# Side-chain replacements in a minibinder against a Bradyrhizobium tetratricopeptide repeat protein

The target is a tetratricopeptide repeat protein from Bradyrhizobium, possibly a single domain of it.

Target sequence: MAHTGGEAGYVEAQYMLGLLHLDQKSGVGNAQAASSWMTKAARAGHAAAQFQLAVMYCTGYGVRLDLAEGVNWYEAAAEQGHTVAQYNLAVMLGRGQGREADVTKATEWFQRAAERGVAEAQVALGDALMSGRGTARDRDAAINSYQYAARQRNEGAVRRLQSIGATREETFTLET

Starting binder sequence: MSEFSDEQKKELKDEINRIVKLYKELKRKIRETDDPEEIEKLKNQISKIMQKLVEYFEKYEASQ

The two are predicted to dock like this:
């Protein structure tokens, strides 16, 4: 019974070669080679490579700038649980970058990234809950989401809690 | 036609996997040490195995 662990290692090596070519200090960096290796790994389902390829399309590094490709690759990585991709996808969907705006889907992705501890997503989810954008308005849930981000020392969350008067019943003095 | 046998292709994949495993271990050791001389040695080892990885991938790609 053939052990196929070699396929995962092969795809990981493609990602490593992509990273090598992205590293400007490596002495071998080549943006086109980086995108070539990242594309191979991304098509094989490697979530971190999908994320990196999305960044490259959104910045035009090693590929022609293409926000539609960027959002599609962020979505592939996000569906695999890549938390930064979930947040970046949510931002792009909320702004209509590379795809028609969809604030309901954006808020859903912010929630998934927030559950994974992404402070910026916790703030964005709080904002959505305060305004009812892409979700039902819920001030108590918004405060809770801001508090998670504030515990991570996110300044935006602290300012939001202060502006809505939620600081008197909760301490901003962090224990961790 | 100088094609690689199935056994030779498997050996190339096994070497690639060994290099990937070693790379991850060396990166971990760099994160865990503060000694600049040890960091330099680990970085040199990484450079050598990355050169081998490029070489093995060229051979493997040619065998497809």
């Amino acid at each position: 019974m053939a052990h196929t662990g070699g396929e995962a290692g092969y795809v990981e090596a493609q990602y490593m070669l992509g990273l090598l070519h992205l590293d400007q200090k490596s002495g071998v960096g080549n943006a086109q080679a980086a995108s070539s290796w990242m594309t191979k790994a991304a098509r094989a389902g490697h979530a971190a490579a999908q994320f990196q390829l999305a960044v490259m399309y959104c910045t035009g590094y090693g590929v022609r700038l293409d926000l539609a490709e960027g959002v599609n690759w962020y979505e592939a990585a996000a569906e695999q649980g890549h938390t930064v991709a979930q947040y970046n996808l949510a931002v792009m969907l909320g702004r209509g970058q590379g795809r028609e705006a969809d604030v309901t889907k954006a808020t859903e992705w912010f929630q998934r990234a927030a559950e994974r501890g992404v402070a910026e997503a916790q703030v964005a989810l709080g904002d959505a809950l305060m305004s009812g954008r892409g979700t039902a308005r819920d001030r108590d849930a918004a405060i809770n989401s801001y508090q998670y981000a504030a515990r991570q020392r996110n300044e935006g969350a602290v300012r939001r809690l202060q502006s809505i008067g939620a600081t008197r019943e909760e301490t901003f003095t962090l224990e961790t | 036609m100088s094609e690689f046998s199935d056994e030779q292709k498997k050996e190339l994949k096994d070497e690639i996997n060994r290099i990937v495993k070693l790379y991850k271990e060396l990166k971990r050791k760099i994160r865990e040490t503060d000694d600049p001389e040890e960091i330099e040695k680990l970085k040199n080892q990484i450079s050598k195995i990355m050169q081998k990885l490029v070489e093995y991938f060229e051979k493997y790609e040619a065998s497809q």

All structures and outcomes here are computed predictions, and none has been tested experimentally.

Design 1. The binder receives N17H in its first helix and E61L in its second. The starting design has no reliable placement on the target, so neither Asn17 nor Glu61 has known contacts. The pair is predicted to impair binding. Placement remains uncertain, leaving the loss unexplained.

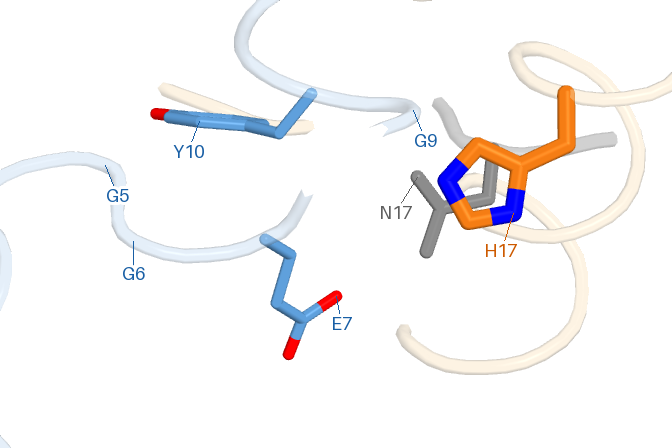
N17H near target Gly6, Gly9 and Tyr10, with the old side chain gray, the new one orange and target residues blue. Only one of the repeated predictions is pictured each time, with dashes for its possible hydrogen bonds; the discussion ignores those that don't recur across predictions.

Design 2. V20A and K24R replace two first-helix residues of the starting binder, both without established partners. Predicted binding is weaker. Alanine offers less nonpolar surface and arginine keeps the positive charge, but no dependable complex shows which matters.

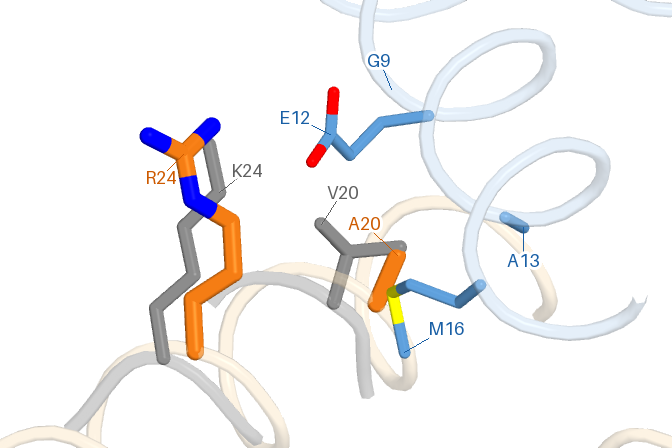
V20A and K24R with target Glu12, Ala13 and Met16.

Design 3. N17A, V20F and Y60L trim an amide and move aromatic bulk from the binder's second helix to its first. The old contacts are unknown. By the model, this design is less likely to bind, and its position stays unresolved.

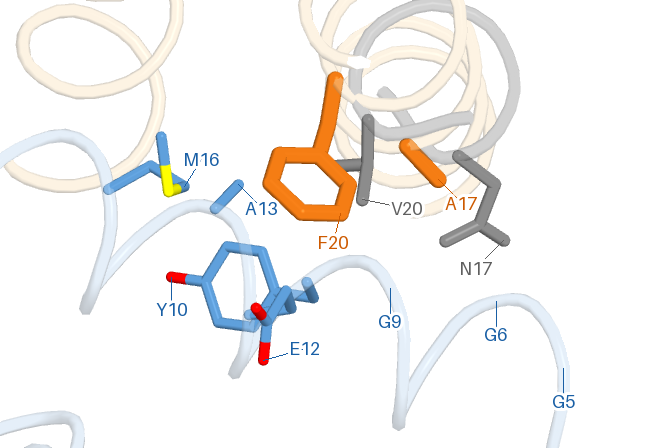
V20F and N17A with target Gly9, Tyr10, Ala13 and Met16.

Design 4. K24R comes with F57L, which exchanges a second-helix ring for a branched aliphatic side chain. Neither old residue has assignable contacts. Predicted binding is essentially unchanged. Both replacements preserve broad chemical character, and neither yields a clear interface here.

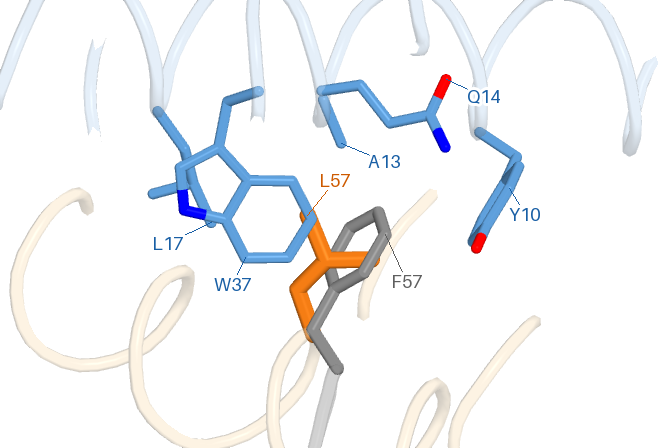
F57L with target Tyr10, Leu17 and Trp37.

Design 5. V20I adds one methylene group to binder Val20, whose partners are undefined. This is expected to reduce affinity. Even so conservative a change can register, though without a trustworthy complex the cause is unclear.

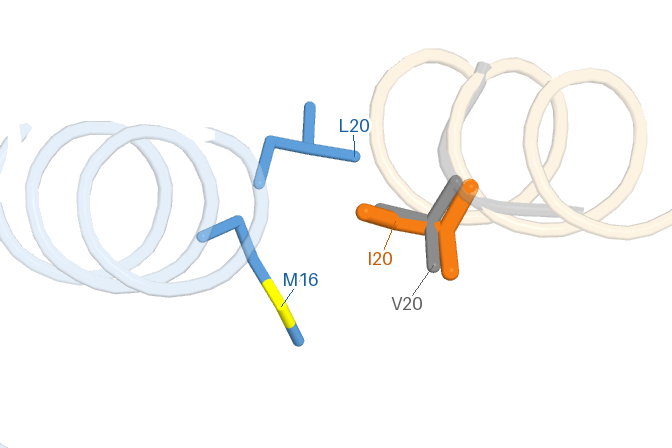
V20I with target Met16 and Leu20, the old binder overlaid on the new pose.

Design 6. E61M makes the binder's acidic Glu61, also without known partners, nonpolar. The replacement is predicted to diminish binding. No reliable contacts emerge, but the result echoes Design 1, which also put a hydrophobic residue here.

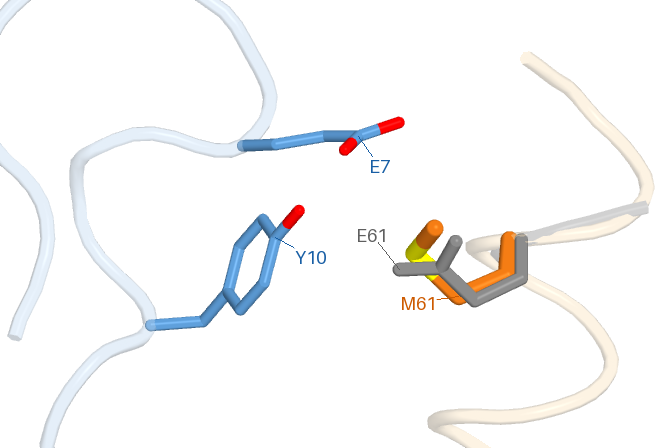
E61M with target Glu7 and Tyr10, the old binder overlaid on the new pose.

Design 7. L53K puts a positive charge in the binder's second helix, where Leu53 has no established target contacts. Predicted binding weakens. The complex is still uncertain, although burying lysine in place of leucine would generally be costly.

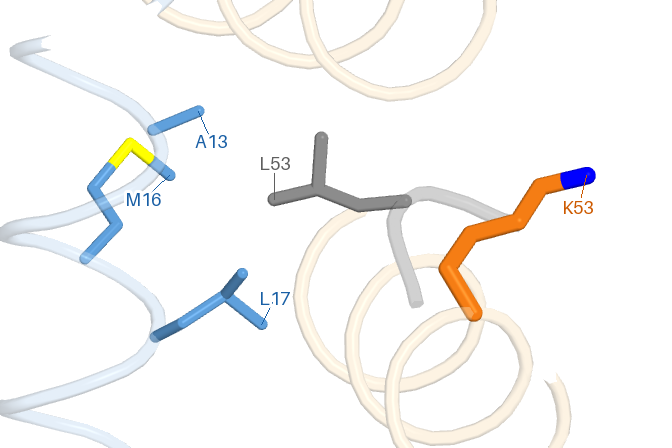
L53K with target Ala13, Met16 and Leu17.

Design 8. I16F and F57Y add a ring to the binder's first helix and a hydroxyl to its second, at positions with undetermined contacts. The model rates this design less likely to bind. Both side chains grow, but no credible interface is available to confirm crowding.

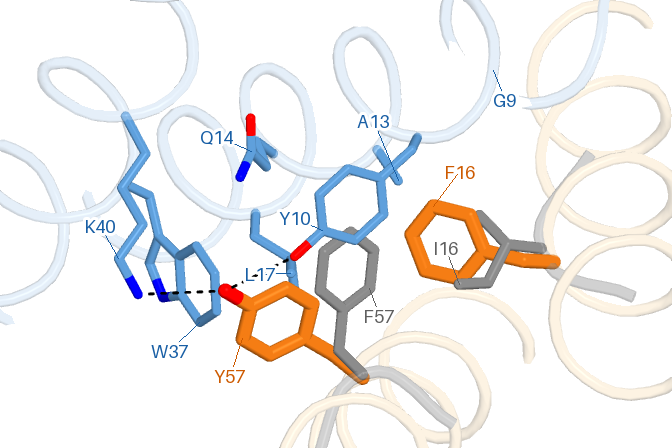
F57Y and I16F with target Tyr10, Gln14, Leu17 and Trp37.

Design 9. I16L and N17R shift a branch point and add a long cationic side chain at adjacent binder positions, neither with known partners. Together they are expected to reduce affinity. The binder again lacks a settled position, so the reason is unknown.

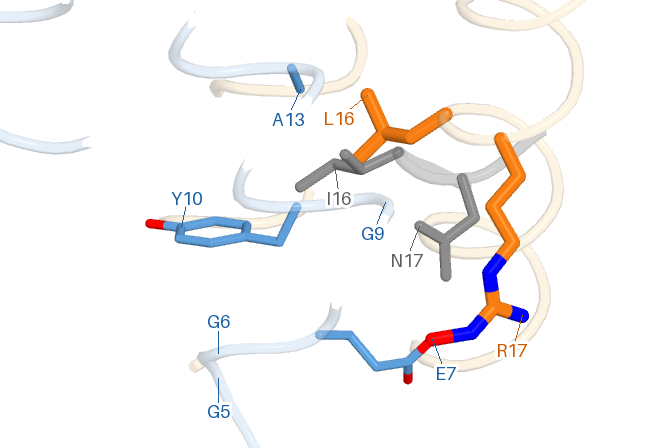
N17R and I16L with target Gly6, Glu7, Gly9 and Tyr10.

Design 10. N17E, K24M and E61G rearrange the binder's charges and introduce a glycine, all at sites without defined contacts. They are predicted to impair binding. Glycine tends to loosen helices, but the unresolved complex cannot single out a cause.

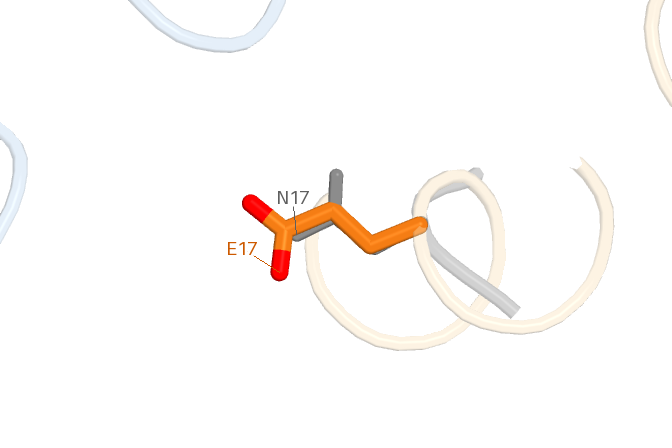
N17E with the old binder overlaid on the new pose and no target residue close enough to draw.

Design 11. K24H and V54A shorten one side chain in each binder helix, neither with an assigned partner. The pair is predicted to improve binding, and this becomes the best design so far. A defined interface appears: binder His24 rests against target Glu12 and hydrogen-bonds to it, while binder Ala54 only grazes target Leu17 and Leu20. The histidine may help fix the binder's position, though the two replacements are not tested separately.

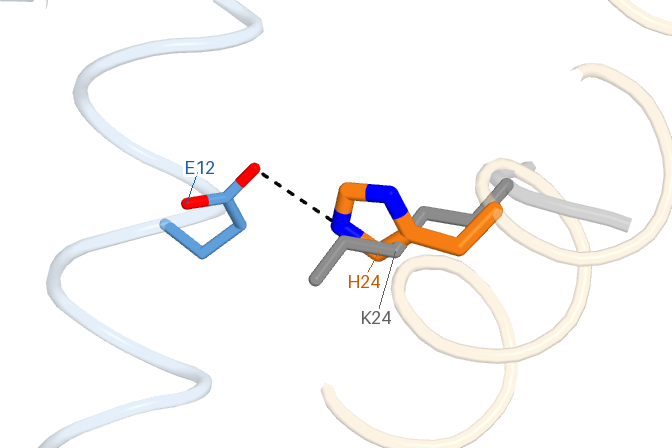
K24H with target Glu12.

Design 12. V20W, M50N and F57W are applied to Design 11. There, binder Val20 lies against target Glu12, Ala13 and Met16, and binder Met50 against target Met16 and Leu20. Binder Phe57 contacts target Tyr10, Ala13, Gln14, Leu17 and Trp37. Predicted binding is much weaker, and the defined placement is lost. Two tryptophans may overfill the interface, while asparagine is a poor match for nonpolar partners.

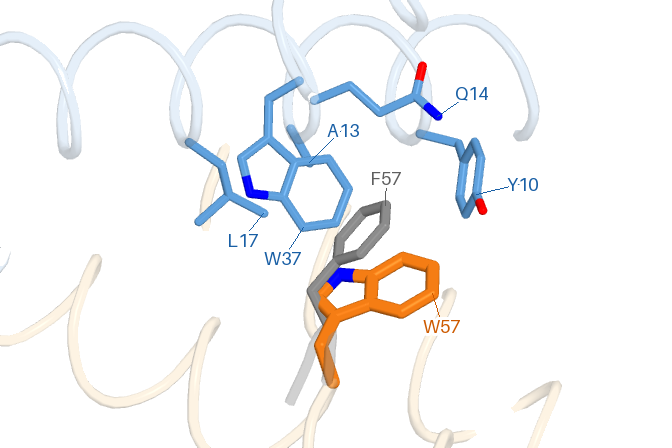
F57W with target Tyr10, Leu17 and Trp37, the variant overlaid on the earlier design's pose.

Design 13. F57S, Y60D and E61K alter the end of the binder's second helix. All three old residues meet target Tyr10, Phe57 and Tyr60 through packing and Glu61 through a hydrogen bond. By the model, the design is less likely to bind. It has no reliable placement, plausibly because small polar side chains cannot replace the nonpolar surface of two rings.

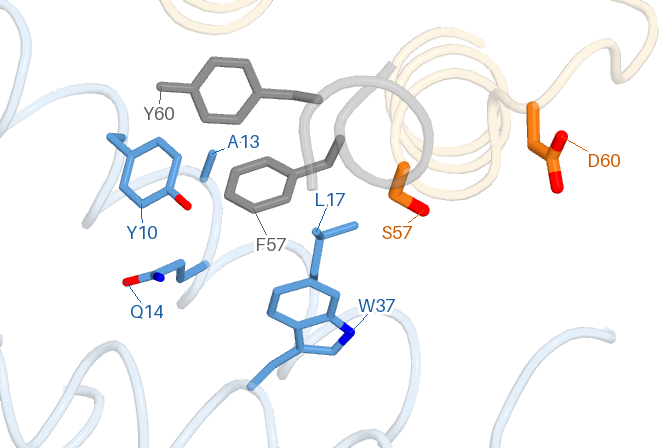
F57S and Y60D with target Tyr10, Leu17 and Trp37, the variant overlaid on the earlier design's pose.

Design 14. Y23K, A54I and E61M come next. Binder Tyr23 leans on target Met16, binder Ala54 brushes target Leu17 and Leu20, and binder Glu61 hydrogen-bonds to target Tyr10. The combination is predicted to diminish binding, and the interface becomes uncertain. Lysine is a poor substitute for a ring against methionine, and Met61 cannot accept a hydrogen bond as well as glutamate, so either could contribute.

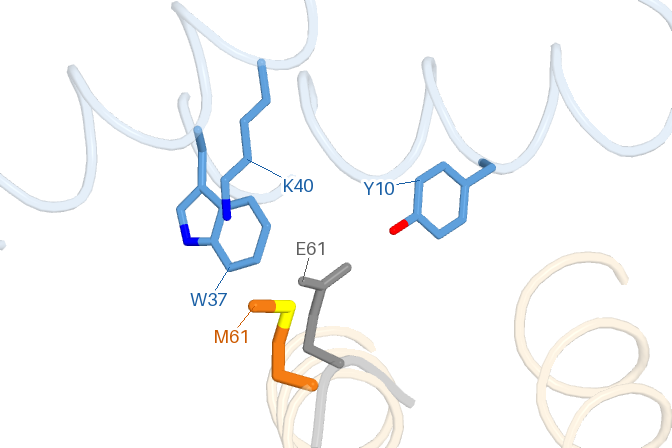
E61M with target Tyr10, Trp37 and Lys40, the variant overlaid on the earlier design's pose.

Design 15. E61D shortens binder Glu61, the hydrogen-bond partner of target Tyr10, while keeping its charge. This is expected to reduce affinity, and no dependable contacts remain. Aspartate may fall short of the tyrosine, suggesting that reach matters more than charge.

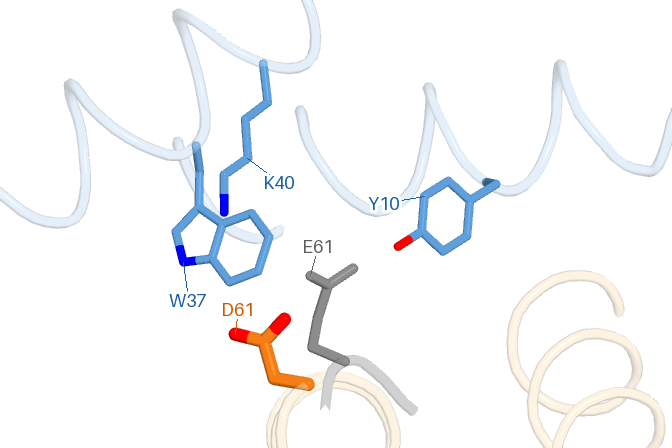
E61D with target Tyr10, Trp37 and Lys40.

Design 16. Y23M replaces the binder ring that sits against target Met16. Predicted binding is far weaker, and the binder loses its defined position. As Design 14 also hints, a flexible chain probably cannot supply tyrosine's broad, rigid face, a common partner for methionine sulfur.

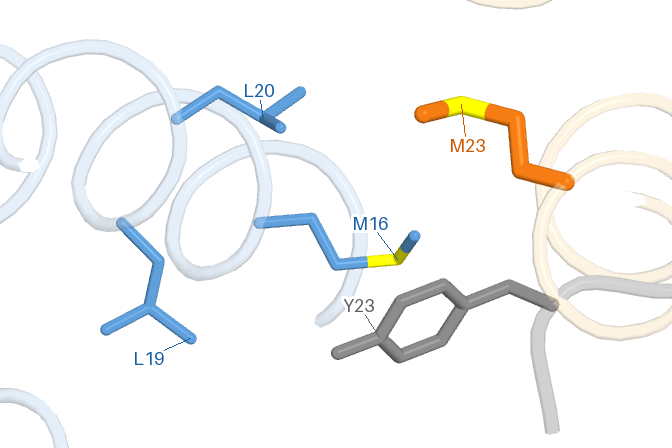
Y23M with target Met16, Leu19 and Leu20.

Design 17. N17L, V20A and L53Y change both binder helices. Asn17 lightly touches target Gly6, Gly9 and Tyr10, while Val20 and Leu53 share target Ala13 and Met16, with Leu53 also reaching target Leu17. The set is predicted to impair binding severely, leaving no clear interface. Alanine may open a gap and tyrosine may crowd the same patch, but their effects cannot be separated.

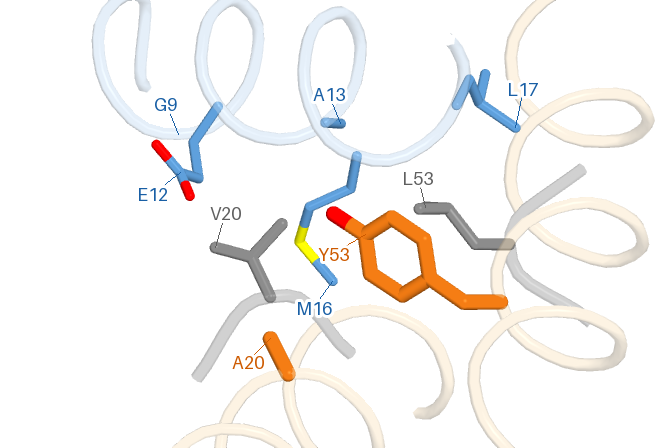
V20A and L53Y with target Ala13, Met16 and Leu17.

Design 18. F57V, again made on Design 11, removes the binder ring that contacts target Tyr10, Ala13, Gln14, Leu17 and Trp37. It is predicted to boost binding greatly, giving a new best design so far. Val57 keeps contact with target Tyr10, Leu17 and Trp37. Binder Ile16 now meets target Tyr10, and binder Asn17 hydrogen-bonds to the backbone of target Gly6 and Tyr10. A compact nonpolar side chain probably lets the first helix settle closer. Leucine in Design 4 brought no such gain, but it was paired with K24R in the starting sequence.

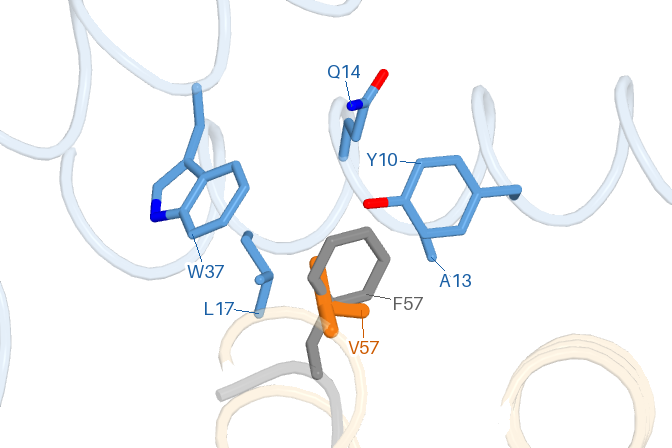
F57V with target Tyr10, Ala13, Gln14, Leu17 and Trp37.

Design 19. N17A, A54V and E61Q are added to Design 18. Binder Asn17 holds its two backbone hydrogen bonds, and binder Ala54 skims target Leu17. Binder Glu61 hydrogen-bonds to target Tyr10 and Gln14, lies against Tyr10 and Trp37, and forms a salt bridge with Lys40. The replacements are expected to enhance affinity and are kept. Ala17 just brushes target Gly5, Gly6 and Gly9, and the restored Val54 presses on target Leu17. Gln61 retains the Tyr10 hydrogen bond and rests on target Trp37 and Lys40. Binder Lys13 gains contact with target Gly6, while binder Met50 leaves target Leu20 and binder Val57 leaves target Tyr10. Closer packing may outweigh the lost polar bonds, though no single replacement can be credited.

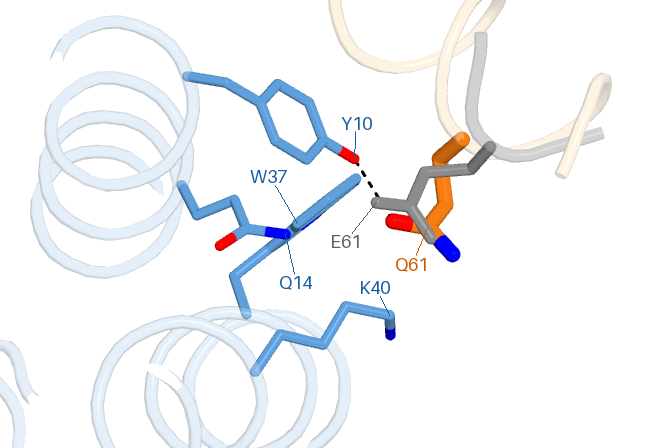
E61Q with target Tyr10, Gln14, Trp37 and Lys40.

Design 19 is the best overall, with a confidently modelled interface and much stronger predicted binding than the start. It carries N17A, K24H, F57V and E61Q.

Final binder sequence: MSEFSDEQKKELKDEIARIVKLYHELKRKIRETDDPEEIEKLKNQISKIMQKLVEYVEKYQASQ

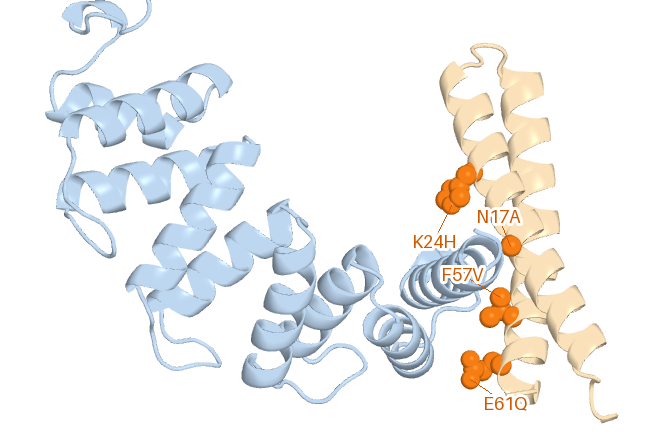
The final complex, with the target pale blue, the binder pale orange and side chains that differ from the start as orange spheres.

The predictions favor close nonpolar packing over the target's helical Ala13, Met16, Leu17 and Trp37. Binder Val20, Met50, Leu53, Val54 and Val57 supply it, with Tyr23 on target Met16. The clearest preferences, each from a single replacement, are for compact valine over phenylalanine at 57 and for tyrosine over methionine at 23. Binder Ile16 and Tyr60 add packing against target Tyr10.

Around this patch, the modelled interface uses binder His24 to hydrogen-bond with target Glu12 and binder Lys13 to form a salt bridge with target Glu7. Binder position 61 appears to need a polar side chain long enough to reach target Tyr10, such as glutamine or glutamate. Small alanine is accommodated at binder position 17, opposite the target's glycines.

The predictions argue against shortening binder position 61 or making it hydrophobic. Less firmly, since the evidence comes from combined replacements or uncertain complexes, they also disfavor resizing Val20, putting large rings at 53, and placing polar or charged residues at 50, 53 or 57.